# Mutating an antibody Fv against the toxin RelE

The target is the addiction module toxin RelE from the Patescibacteria group: MKLKIHYHRSNSGRNVISDYINLLDKKIQYEIYSFLKRFENDFHFRQYPHCKKITKDVFEIRIKIKDSYRILYGFIYNGAVVFLHIFKKKTNKIPKKDLKLAINRLKSYEQ

The starting Fv, numbered sequentially along each chain: VH: EVQLQQSGPELVKPGASVKVSCKASGYDITRYAVYWVKQNHGESLEWIAYIYALLRYSFYNQKFQGKATVTLDKSSSTAFMHLNSLTSEDSAVYYCARLSLKSAFWGQGTLVTVSA VL: QAVVTQESALTTSPGETVTLTCRSSTGAITDGHYPNWVQEKPDHLFSGLIGVKSKRFPGVPARFSGSLTGDKAVLTITGAQTEDEAIYFCALAYNGHLVFGGGTKLTVL

Here is the predicted structure of the unmutated complex.
């Protein structure tokens, strides 16, 4: 029921997801982490409209606060999730750069 | 070609420790989880732990918490499992495995016998 | 904690279709449990067969297929061969825990 969630780390070992979130306004940080806790614990929050499949292997979490945030994630064996990338959404579609970054990061696990 | 080569059989006394090695070849060992599995008397399988170096993460079956410790040495492409305070209940064949969404590779097994 | 149950033994003949089942004490098995199948041949030779979403791993013969039917995971061997005599384990994932079934010993006469 509760998902096992991992965070992509840079080559230097930095958690790329938390680094991004921790630079945001404290209220926004709280709301994002609260949303992620629901994603972790509540199957309903893992389905449309909160989550969407973007490619065969990459999915998005939709976080609506004042701004729209997206976390791109993928699955690894044993039912675990790897959070690959987070960004602020400014248009109706995911920028190609953000998607390519997530796809490439996912390929570093379990090719 | 992906291969997992485990260390040879161990015969040990109760209370001792053993360290099983699992040398990976044909791939970057850090990019996949290495799973450790216990096979009791050639029958049931129990998951012990995994280590995923790229994620800097190790995760243990609660049953084996405190009994098993998993580590990995990237330079030798080798994963290790250390079992402490051995009893006769620890006598088994132990496997390392690379398990993923797209593939599965198993080591040949390491027999550990705990005999007084 | 989840208990994964399989038939203890099954017997078939060359050319026949045989079905092995896998059940979970927690309820219906879904793709979210990452059901997969592993073959153990004599002398501790383990080979993965079927992975997530019932995909055959590379090099696995087409006679092996996986499915989810009703509440259970199913491994089907269509046209069993004598070399298929082995022990077959299913495995499920629960919150990052890997849980194995007890294994089915398949005899091919």
């Amino acid at each position: 029921m509760k998902l096992k969630i991992h965070y992509h780390r840079s080559n230097s070992g930095r958690n790329v997801i938390s680094d991004y979130i921790n630079l945001l306004d404290k209220k926004i940080q709280y709301e994002i982490y609260s949303f992620l806790k629901r994603f972790e614990n509540d199957f309903h929050f893992r389905q449309y409209p909160h989550c969407k499949k973007i490619t065969k292997d990459v999915f998005e979490i939709r976080i609506k606060i004042k701004d729209s945030y997206r976390i791109l994630y993928g699955f690894i064996y044993n039912g675990a999730v790897v959070f690959l990338h987070i960004f602020k959404k400014k248009t109706n579609k995911i920028p190609k750069k953000d998607l390519k970054l997530a796809i490439n990061r996912l390929k570093s696990y379990e090719q | 070609e992906v291969q997992l080569q485990q260390s040879g059989p161990e015969l040990v006394k109760p209370g001792a420790s053993v360290k099983v090695s699992c040398k990976a070849s044909g791939y970057d060992i850090t990019r996949y989880a290495v799973y450790w599995v216990k096979q009791n008397h050639g029958e049931s399988l129990e998951w012990i732990a995994y280590i995923y170096a790229l994620l800097r993460y190790s995760f243990y079956n609660q049953k084996f918490q405190g009994k098993a410790t998993v580590t990995l040495d990237k330079s030798s492409s080798t994963a290790f499992m250390h079992l402490n305070s051995l009893t006769s209940e620890d006598s088994a064949v132990y496997y390392c495995a690379r398990l993923s969404l797209k593939s599965a590779f198993w080591g040949q097994g390491t027999l550990v016998t705990v005999s007084a | 904690q989840a208990v994964v149950t399989q038939e203890s033994a099954l017997t078939t003949s060359p050319g026949e279709t045989v079905t092995l089942t896998c059940r979970s004490s927690t309820g219906a098995i879904t793709d979210g449990h990452y059901p997969n199948w592993v073959q153990e041949k004599p002398d501790h030779l383990f080979s993965g067969l079927i992975g997530v979403k019932s995909k055959r791993f590379p090099g696995v013969p087409a006679r092996f297929s996986g499915s989810l039917t009703g509440d259970k995971a199913v491994l089907t061997i269509t046209g069993a061969q004598t070399e298929d005599e082995a022990i077959y384990f299913c495995a499920l994932a629960y919150n990052g825990h890997l849980v194995f079934g007890g294994g089915t010993k398949l005899t091919v006469l």

Every structure and outcome here comes from a prediction model, and none from a laboratory measurement.

## H:L55W/H:S100I

The mutant H:L55W/H:S100I ranked far worse than the starting design, which remained the reference. In the reference, H:Leu55 in CDR-H2 lay against His6 and Tyr109, and H:Ser100 in CDR-H3 against Glu110 (H: and L: mark the binder's heavy and light chains; unprefixed residues are the target's). The model could not place the mutant reliably. Tryptophan may have been too bulky, although neither mutation was tested alone.

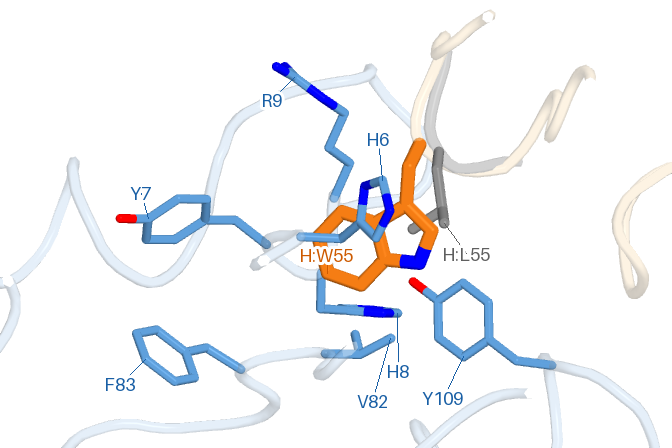
H:L55W overlaid on the reference pose near His6 and Tyr109, with the old side chain gray, the new one orange and target residues blue. These views use one predicted model apiece and draw its polar contacts as dashes; some don't hold up in repeat predictions, and the text doesn't count them.

## H:Y35H/H:Y50K/H:L55D

Predicted affinity was much lower for H:Y35H/H:Y50K/H:L55D, and no dependable pose emerged. H:Tyr35 in CDR-H1 had packed against Tyr77 and hydrogen-bonded to Asn78, while H:Tyr50 in CDR-H2 had only grazed the target. Histidine's shorter reach, or a charged aspartate between the rings of His6 and Tyr109, could have been costly.

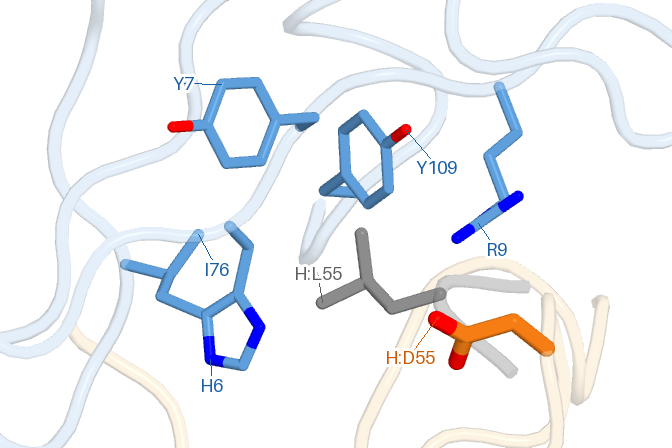
H:L55D overlaid on the reference pose near His6, Arg9 and Tyr109.

## H:Y57H/H:S100F/L:G96A

By the model, H:Y57H/H:S100F/L:G96A was far less likely to bind. H:Tyr57 in CDR-H2 had covered Lys4 and His6 on a target strand and hydrogen-bonded to Lys4. L:Gly96 in CDR-L3 had brushed Lys4 and Asn78. Enlarging it or H:Ser100 might have crowded the interface, but the mutant's pose was too uncertain to tell.

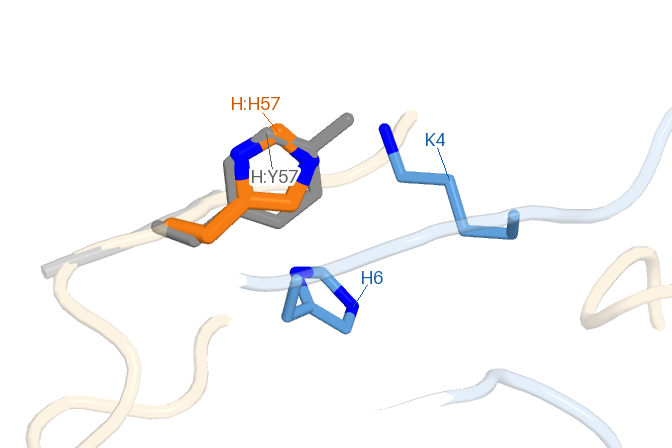
H:Y57H beside Lys4 and His6.

## H:Y32H/H:R56F/H:Y57F

H:Y32H/H:R56F/H:Y57F was inferior by the score. H:His32 in CDR-H1 kept the tyrosine's contact with Glu110 but lost Gln111. H:Phe56 in CDR-H2 still met Arg9 and added Gly13, and H:Phe57 kept its packing without the hydrogen bond to Lys4. Nearby, H:Arg31 lost its bonds to the backbone of Lys107 and Glu110. A looser hold on the target's C-terminus may have contributed.

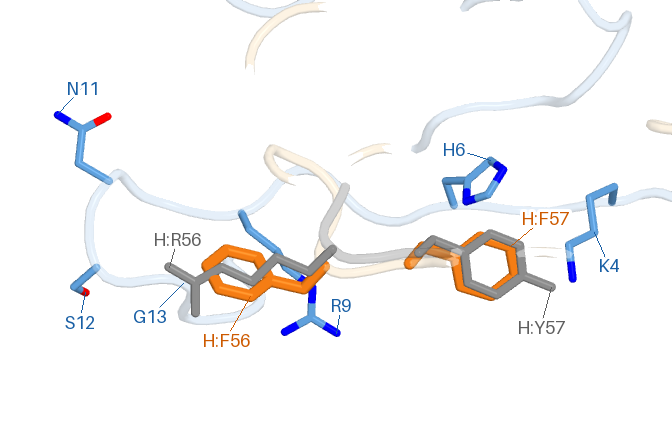
H:R56F and H:Y57F near Lys4, His6, Arg9 and Gly13.

## H:Y57F/H:L101R/L:H97R

H:Y57F/H:L101R/L:H97R ranked far better and became the reference. H:Phe57 again packed on Lys4 and His6, so the tyrosine hydroxyl appeared dispensable. In CDR-H3, H:Leu101 had packed on Ile76 and Tyr77 and made a backbone hydrogen bond with Glu110, whereas the arginine only skimmed these residues and Phe75. L:Arg97 in CDR-L3 just reached Asn78. Elsewhere, H:Tyr52 gained a bond to the Glu110 backbone, H:Leu55 reached Val82 and L:Ala93 met Tyr77. The mutated residues' own contacts did not explain so large a gain.

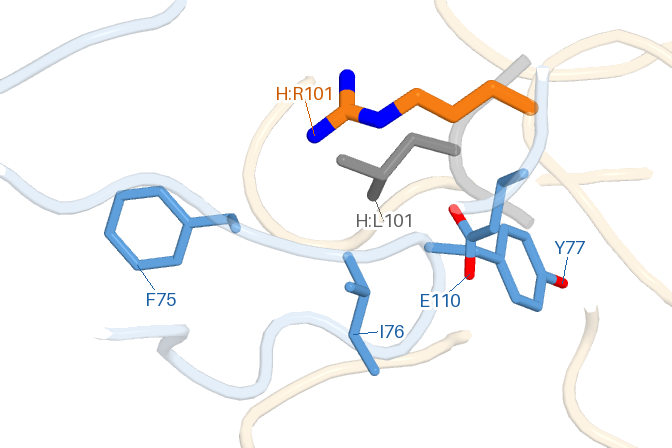
H:L101R among Phe75, Ile76, Tyr77 and Glu110.

## H:L55I/L:R97K

Though chemically conservative, H:L55I/L:R97K had a much lower predicted affinity and no trustworthy pose. H:Leu55 had nestled among His6, Val82 and Tyr109, while L:Arg97 had hardly engaged the target. Isoleucine branches closer to the backbone than leucine and may have fitted poorly, though the lysine could not be excluded as the cause.

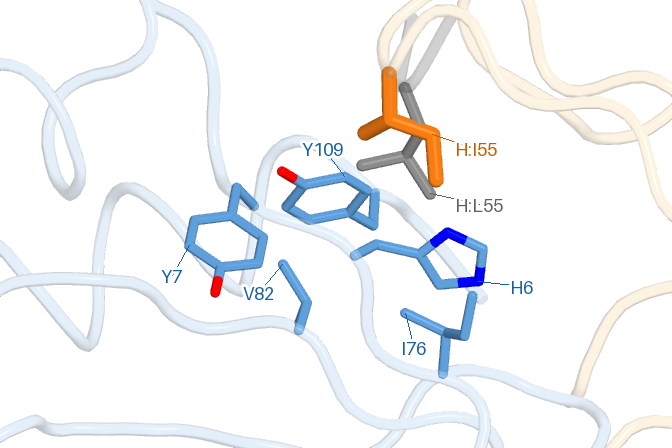
H:L55I near His6, Val82 and Tyr109.

## H:Y52F/L:P35I/L:K53R

The mutant H:Y52F/L:P35I/L:K53R was superior by the score and was carried forward. H:Phe52 in CDR-H2 stayed on Ile76 and Tyr109 but gave up Glu110. Position L:35 in CDR-L1 made no lasting contact before or after. In CDR-L2, where the lysine had made none either, L:Arg53 formed a salt bridge with Asp57 and bonded to the Lys56 backbone, despite that residue's like charge. L:Asp31 also paired with the target's Lys53 and packed on Phe59. This wider light-chain footprint plausibly helped.

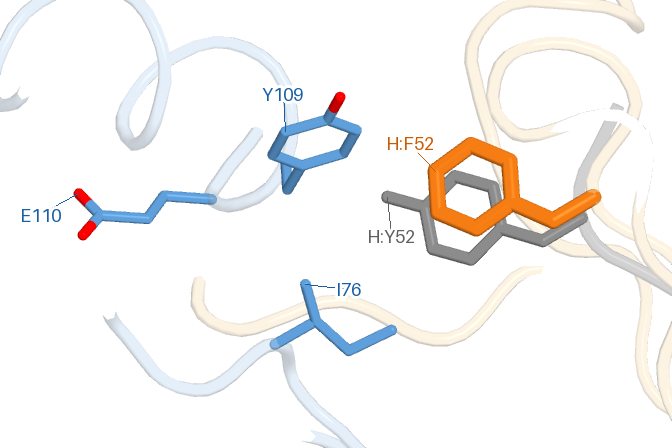
H:Y52F beside Ile76, Tyr109 and Glu110.

## H:Y32H/H:A33M

With H:Y32H/H:A33M, predicted affinity stayed about level and the reference was kept. H:His32 preserved the packing on Gln111 and bonded to its backbone. H:Met33 in CDR-H1 reached Ile76, which alanine had not, but H:Phe52 lost that same residue as the CDR-H2 contacts shifted. One hydrophobic contact seemed to replace another.

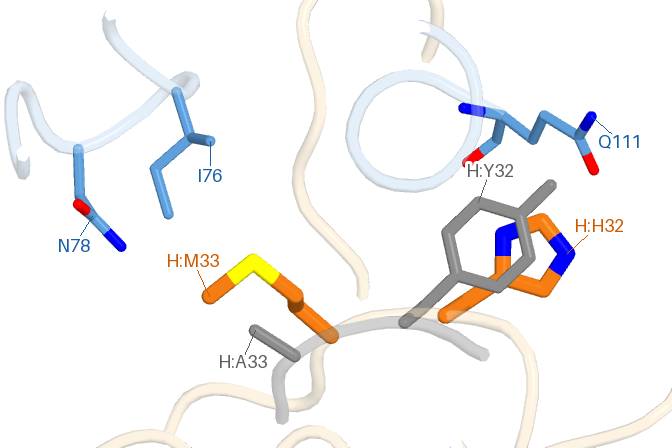
H:Y32H and H:A33M near Ile76, Asn78 and Gln111.

## H:L54R/L:Y34S

H:L54R/L:Y34S was more likely to bind, by the model, and took over as the reference. Like the leucine, H:Arg54 in CDR-H2 packed on Tyr109, and it added hydrogen bonds to the side chain and backbone of Ser108 in the C-terminal helix. Arginine's long stem and polar tip can serve both roles. In CDR-L1, L:Ser34 surrendered the tyrosine's packing on Phe75, Tyr77 and Gly79, while L:Ala93 regained Tyr77. Either mutation could have supplied the gain.

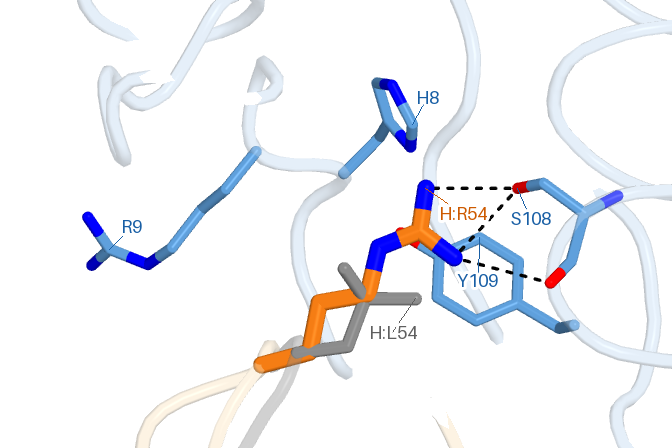
H:L54R near Ser108 and Tyr109.

## H:R54H/H:R98K/H:L99W

The ranking was worse for H:R54H/H:R98K/H:L99W. H:His54 left Ser108 and Tyr109 for Arg9. In CDR-H3, H:Lys98 turned a faint contact with Gln111 into a bond to its backbone, and H:Trp99 lay on Tyr77 as leucine had. However, H:Tyr35, H:Arg101 and L:Ala93 all lost Tyr77, suggesting that the large indole displaced that ring's other partners.

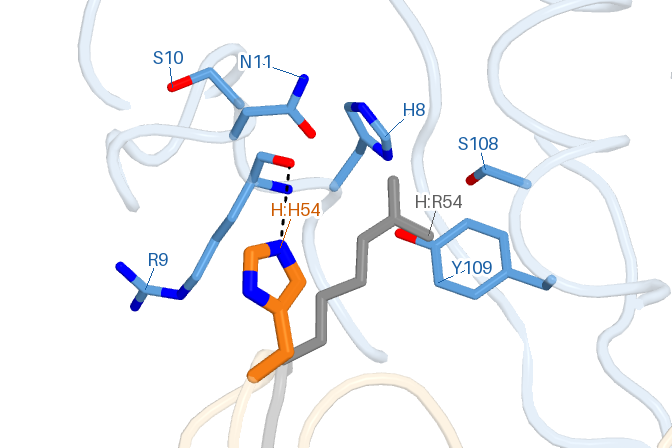
H:R54H near Arg9, Ser108 and Tyr109.

## H:K102R/L:R53T/L:A93E

H:K102R/L:R53T/L:A93E proved far inferior by the score. L:Thr53 lost all the arginine's contacts with Lys56 and Asp57, and H:Arg102 in CDR-H3 lacked the lysine's backbone bond with Glu110. L:Glu93 in CDR-L3 kept alanine's packing on Tyr77 and Asn78 and added a hydrogen bond to Tyr77. That bond probably could not repay two lost anchors and a charge placed in a packed site.

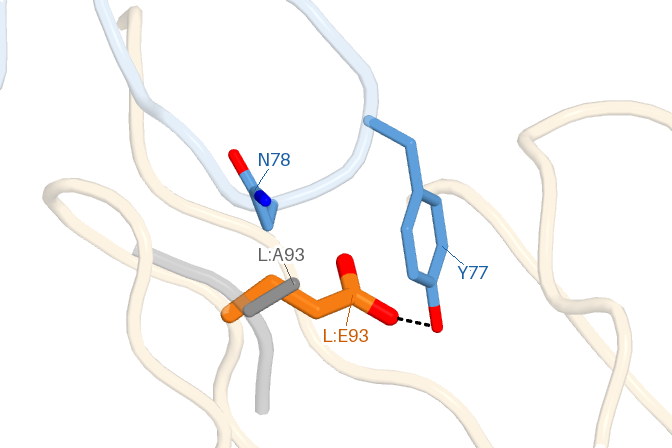
L:A93E beside Tyr77 and Asn78.

## H:Y32F/H:F57I/H:S100I

H:Y32F/H:F57I/H:S100I ranked about the same as the reference, which was retained. H:Phe32 spread from Gln111 onto Tyr109 and Glu110, while H:Ile57 held His6 but released Lys4. H:Ile100 exchanged serine's bonds to the Glu110 and Gln111 backbone for packing on Glu110. Its tolerance here hinted that tryptophan had been the problem in H:L55W/H:S100I, although the background differed.

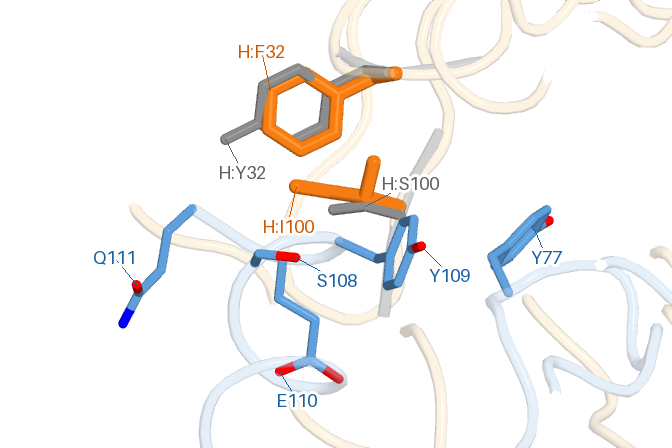
H:Y32F and H:S100I near Tyr109, Glu110 and Gln111.

## H:R31S/H:L99Y/L:S34N

Predicted affinity was essentially unchanged by H:R31S/H:L99Y/L:S34N, and the reference stood. H:Ser31 in CDR-H1 dropped contacts with Asn11 and Ser108 that were by now marginal. H:Tyr99 took over leucine's packing on Tyr77, and L:Asn34 bonded to the backbone of that residue, which serine had only grazed. Of the other Tyr77 partners, only L:Ala93 lost contact, so tyrosine seemed easier to accommodate than tryptophan.

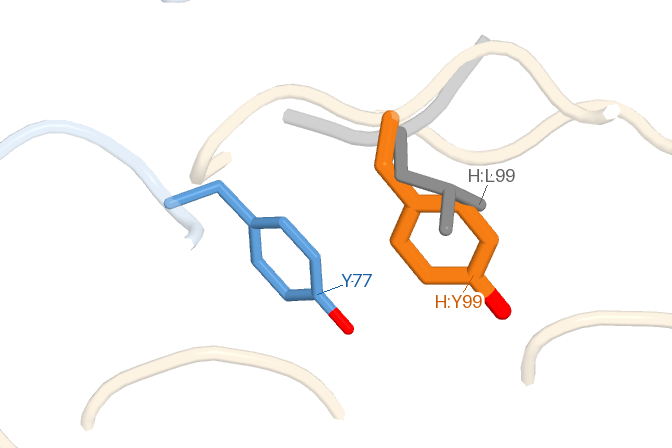
H:L99Y beside Tyr77.

## H:R56G/H:S100T

By the model, H:R56G/H:S100T was about as likely to bind as the reference, and was not adopted. H:Gly56 removed both the packing on Arg9 and the repulsion between two arginines, effects that may have cancelled. H:Thr100 kept a hydroxyl and the bonds to the Glu110 and Gln111 backbone, and added packing on Glu110.

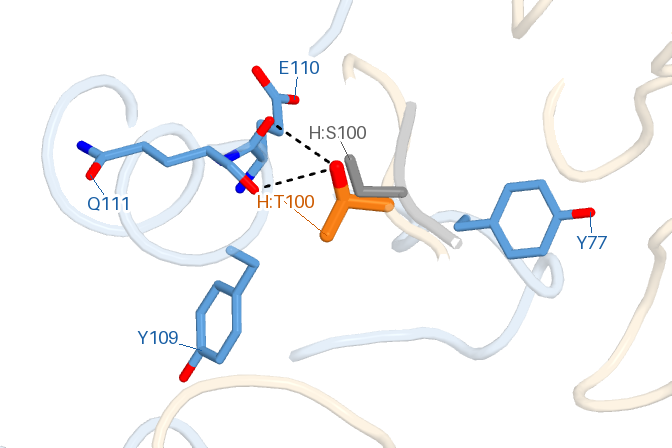
H:S100T near Glu110 and Gln111.

## H:L55F/H:R98L

The score did not separate H:L55F/H:R98L from the reference, which stayed. H:Phe55 kept Tyr109 but traded His6 for His8 and Ser108, and H:Leu98 lost a faint contact with Gln111. H:Phe57 took over Ile76 from H:Phe52, and H:Arg54 lost its bonds to Ser108. CDR-H2 apparently could rearrange around a phenyl ring, and those bonds looked replaceable.

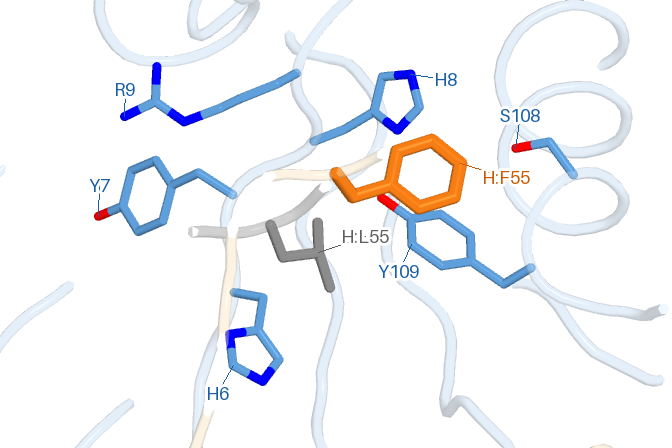
H:L55F near His6, His8, Ser108 and Tyr109.

## H:R54I/L:G96M/L:L98F

H:R54I/L:G96M/L:L98F ranked far worse, and the model found no convincing pose. Isoleucine could not reproduce the side-chain hydrogen bonding of H:Arg54. In CDR-L3, L:Gly96 had bonded backbone to backbone with Asn78, and L:Leu98 had packed on Tyr77. Enlarging both may have obstructed the close approach to this target loop.

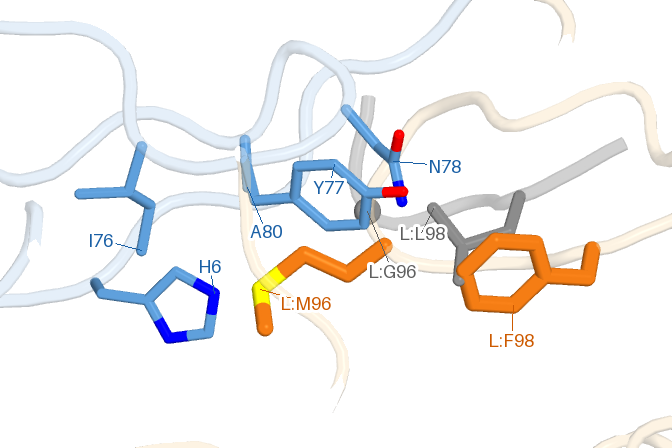
L:G96M and L:L98F near Tyr77 and Asn78.

## H:R56F/H:R101K/L:R97H

For H:R56F/H:R101K/L:R97H, predicted affinity was similar and the reference held. H:Arg101 had by now settled against Ile76 and Tyr77, with salt bridges to Asp57 and Glu110. Lysine kept that packing but replaced the bridges with a bond to the Phe75 backbone. H:Phe56 met Arg9 and Gly13 without charge repulsion, and L:His97 remained peripheral. The two salt bridges therefore did not seem essential.

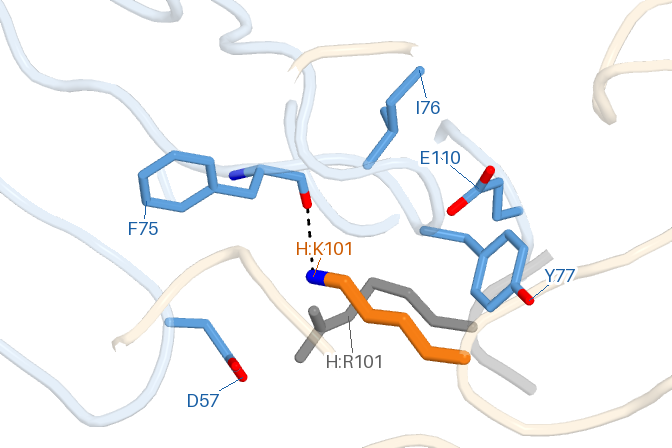
H:R101K among Asp57, Phe75, Ile76, Tyr77 and Glu110.

## H:Y35R/H:R101F

H:Y35R/H:R101F was much less likely to bind, by the model. H:Arg35 still lay on Tyr77 and Asn78 but lost the hydrogen bond to Asn78. H:Phe101 packed on Phe75, Ile76 and Tyr77 without salt bridges, and H:Arg54 left Ser108. Since uncharged leucine had once served at H:101 and lysine had managed without the bridges, losing H:Tyr35 may have mattered considerably, though the mutations were not separated.

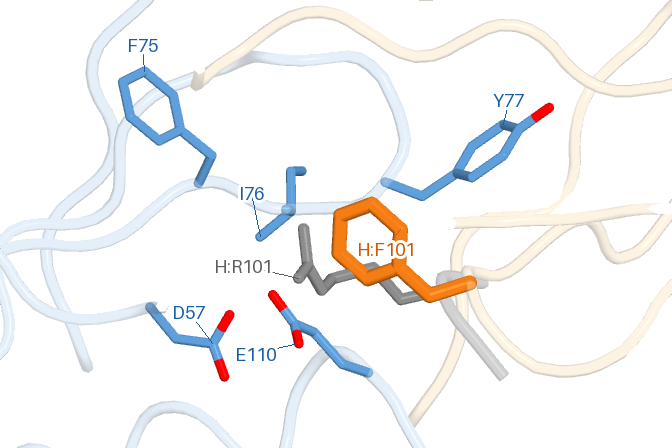
H:R101F among Asp57, Phe75, Ile76, Tyr77 and Glu110.

## The final design

The best design ranked far better than the start and had a confidently predicted interface. It carried H:Y52F/H:L54R/H:Y57F/H:L101R and L:Y34S/L:P35I/L:K53R/L:H97R.

Its sequence was: VH: EVQLQQSGPELVKPGASVKVSCKASGYDITRYAVYWVKQNHGESLEWIAYIFARLRFSFYNQKFQGKATVTLDKSSSTAFMHLNSLTSEDSAVYYCARLSRKSAFWGQGTLVTVSA VL: QAVVTQESALTTSPGETVTLTCRSSTGAITDGHSINWVQEKPDHLFSGLIGVRSKRFPGVPARFSGSLTGDKAVLTITGAQTEDEAIYFCALAYNGRLVFGGGTKLTVL

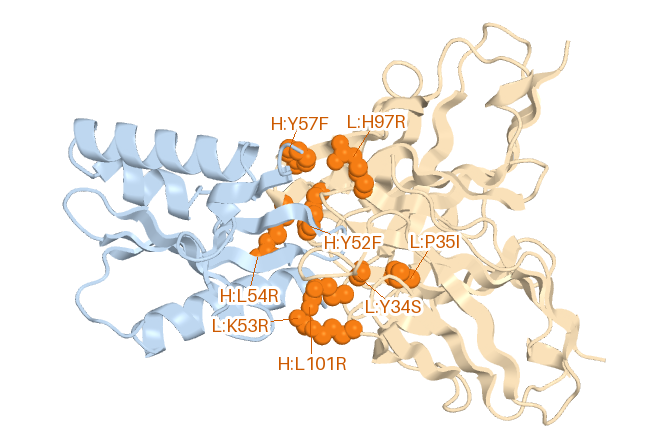
The final complex, with the target pale blue, the binder pale orange and side chains that differ from the start as orange spheres.

## What the predictions favor against RelE

The predictions favored close packing around Tyr77 and Asn78, with tyrosine at H:35, leucine or tyrosine at H:99, and small residues at L:93 and L:96. Lys4, His6, Ile76 and Tyr109 suited a hydrophobic CDR-H2, with phenylalanine at H:52 and H:57 and leucine or phenylalanine at H:55.

Around this core, the model preferred long, basic side chains: arginine at L:53 toward Asp57, arginine at H:54 along Ser108 and Tyr109, and arginine or lysine at H:101. Serine or threonine at H:100 bonded to the target's C-terminal backbone, although isoleucine was tolerated. H:31, H:32 and H:56 appeared permissive.

The changes to avoid, going by the predictions, were replacing H:Tyr35, enlarging L:Gly96, shortening L:Arg53 or H:Arg54, and placing tryptophan, aspartate or isoleucine at H:55. Every mutant combined several mutations, so each of these preferences remains an inference.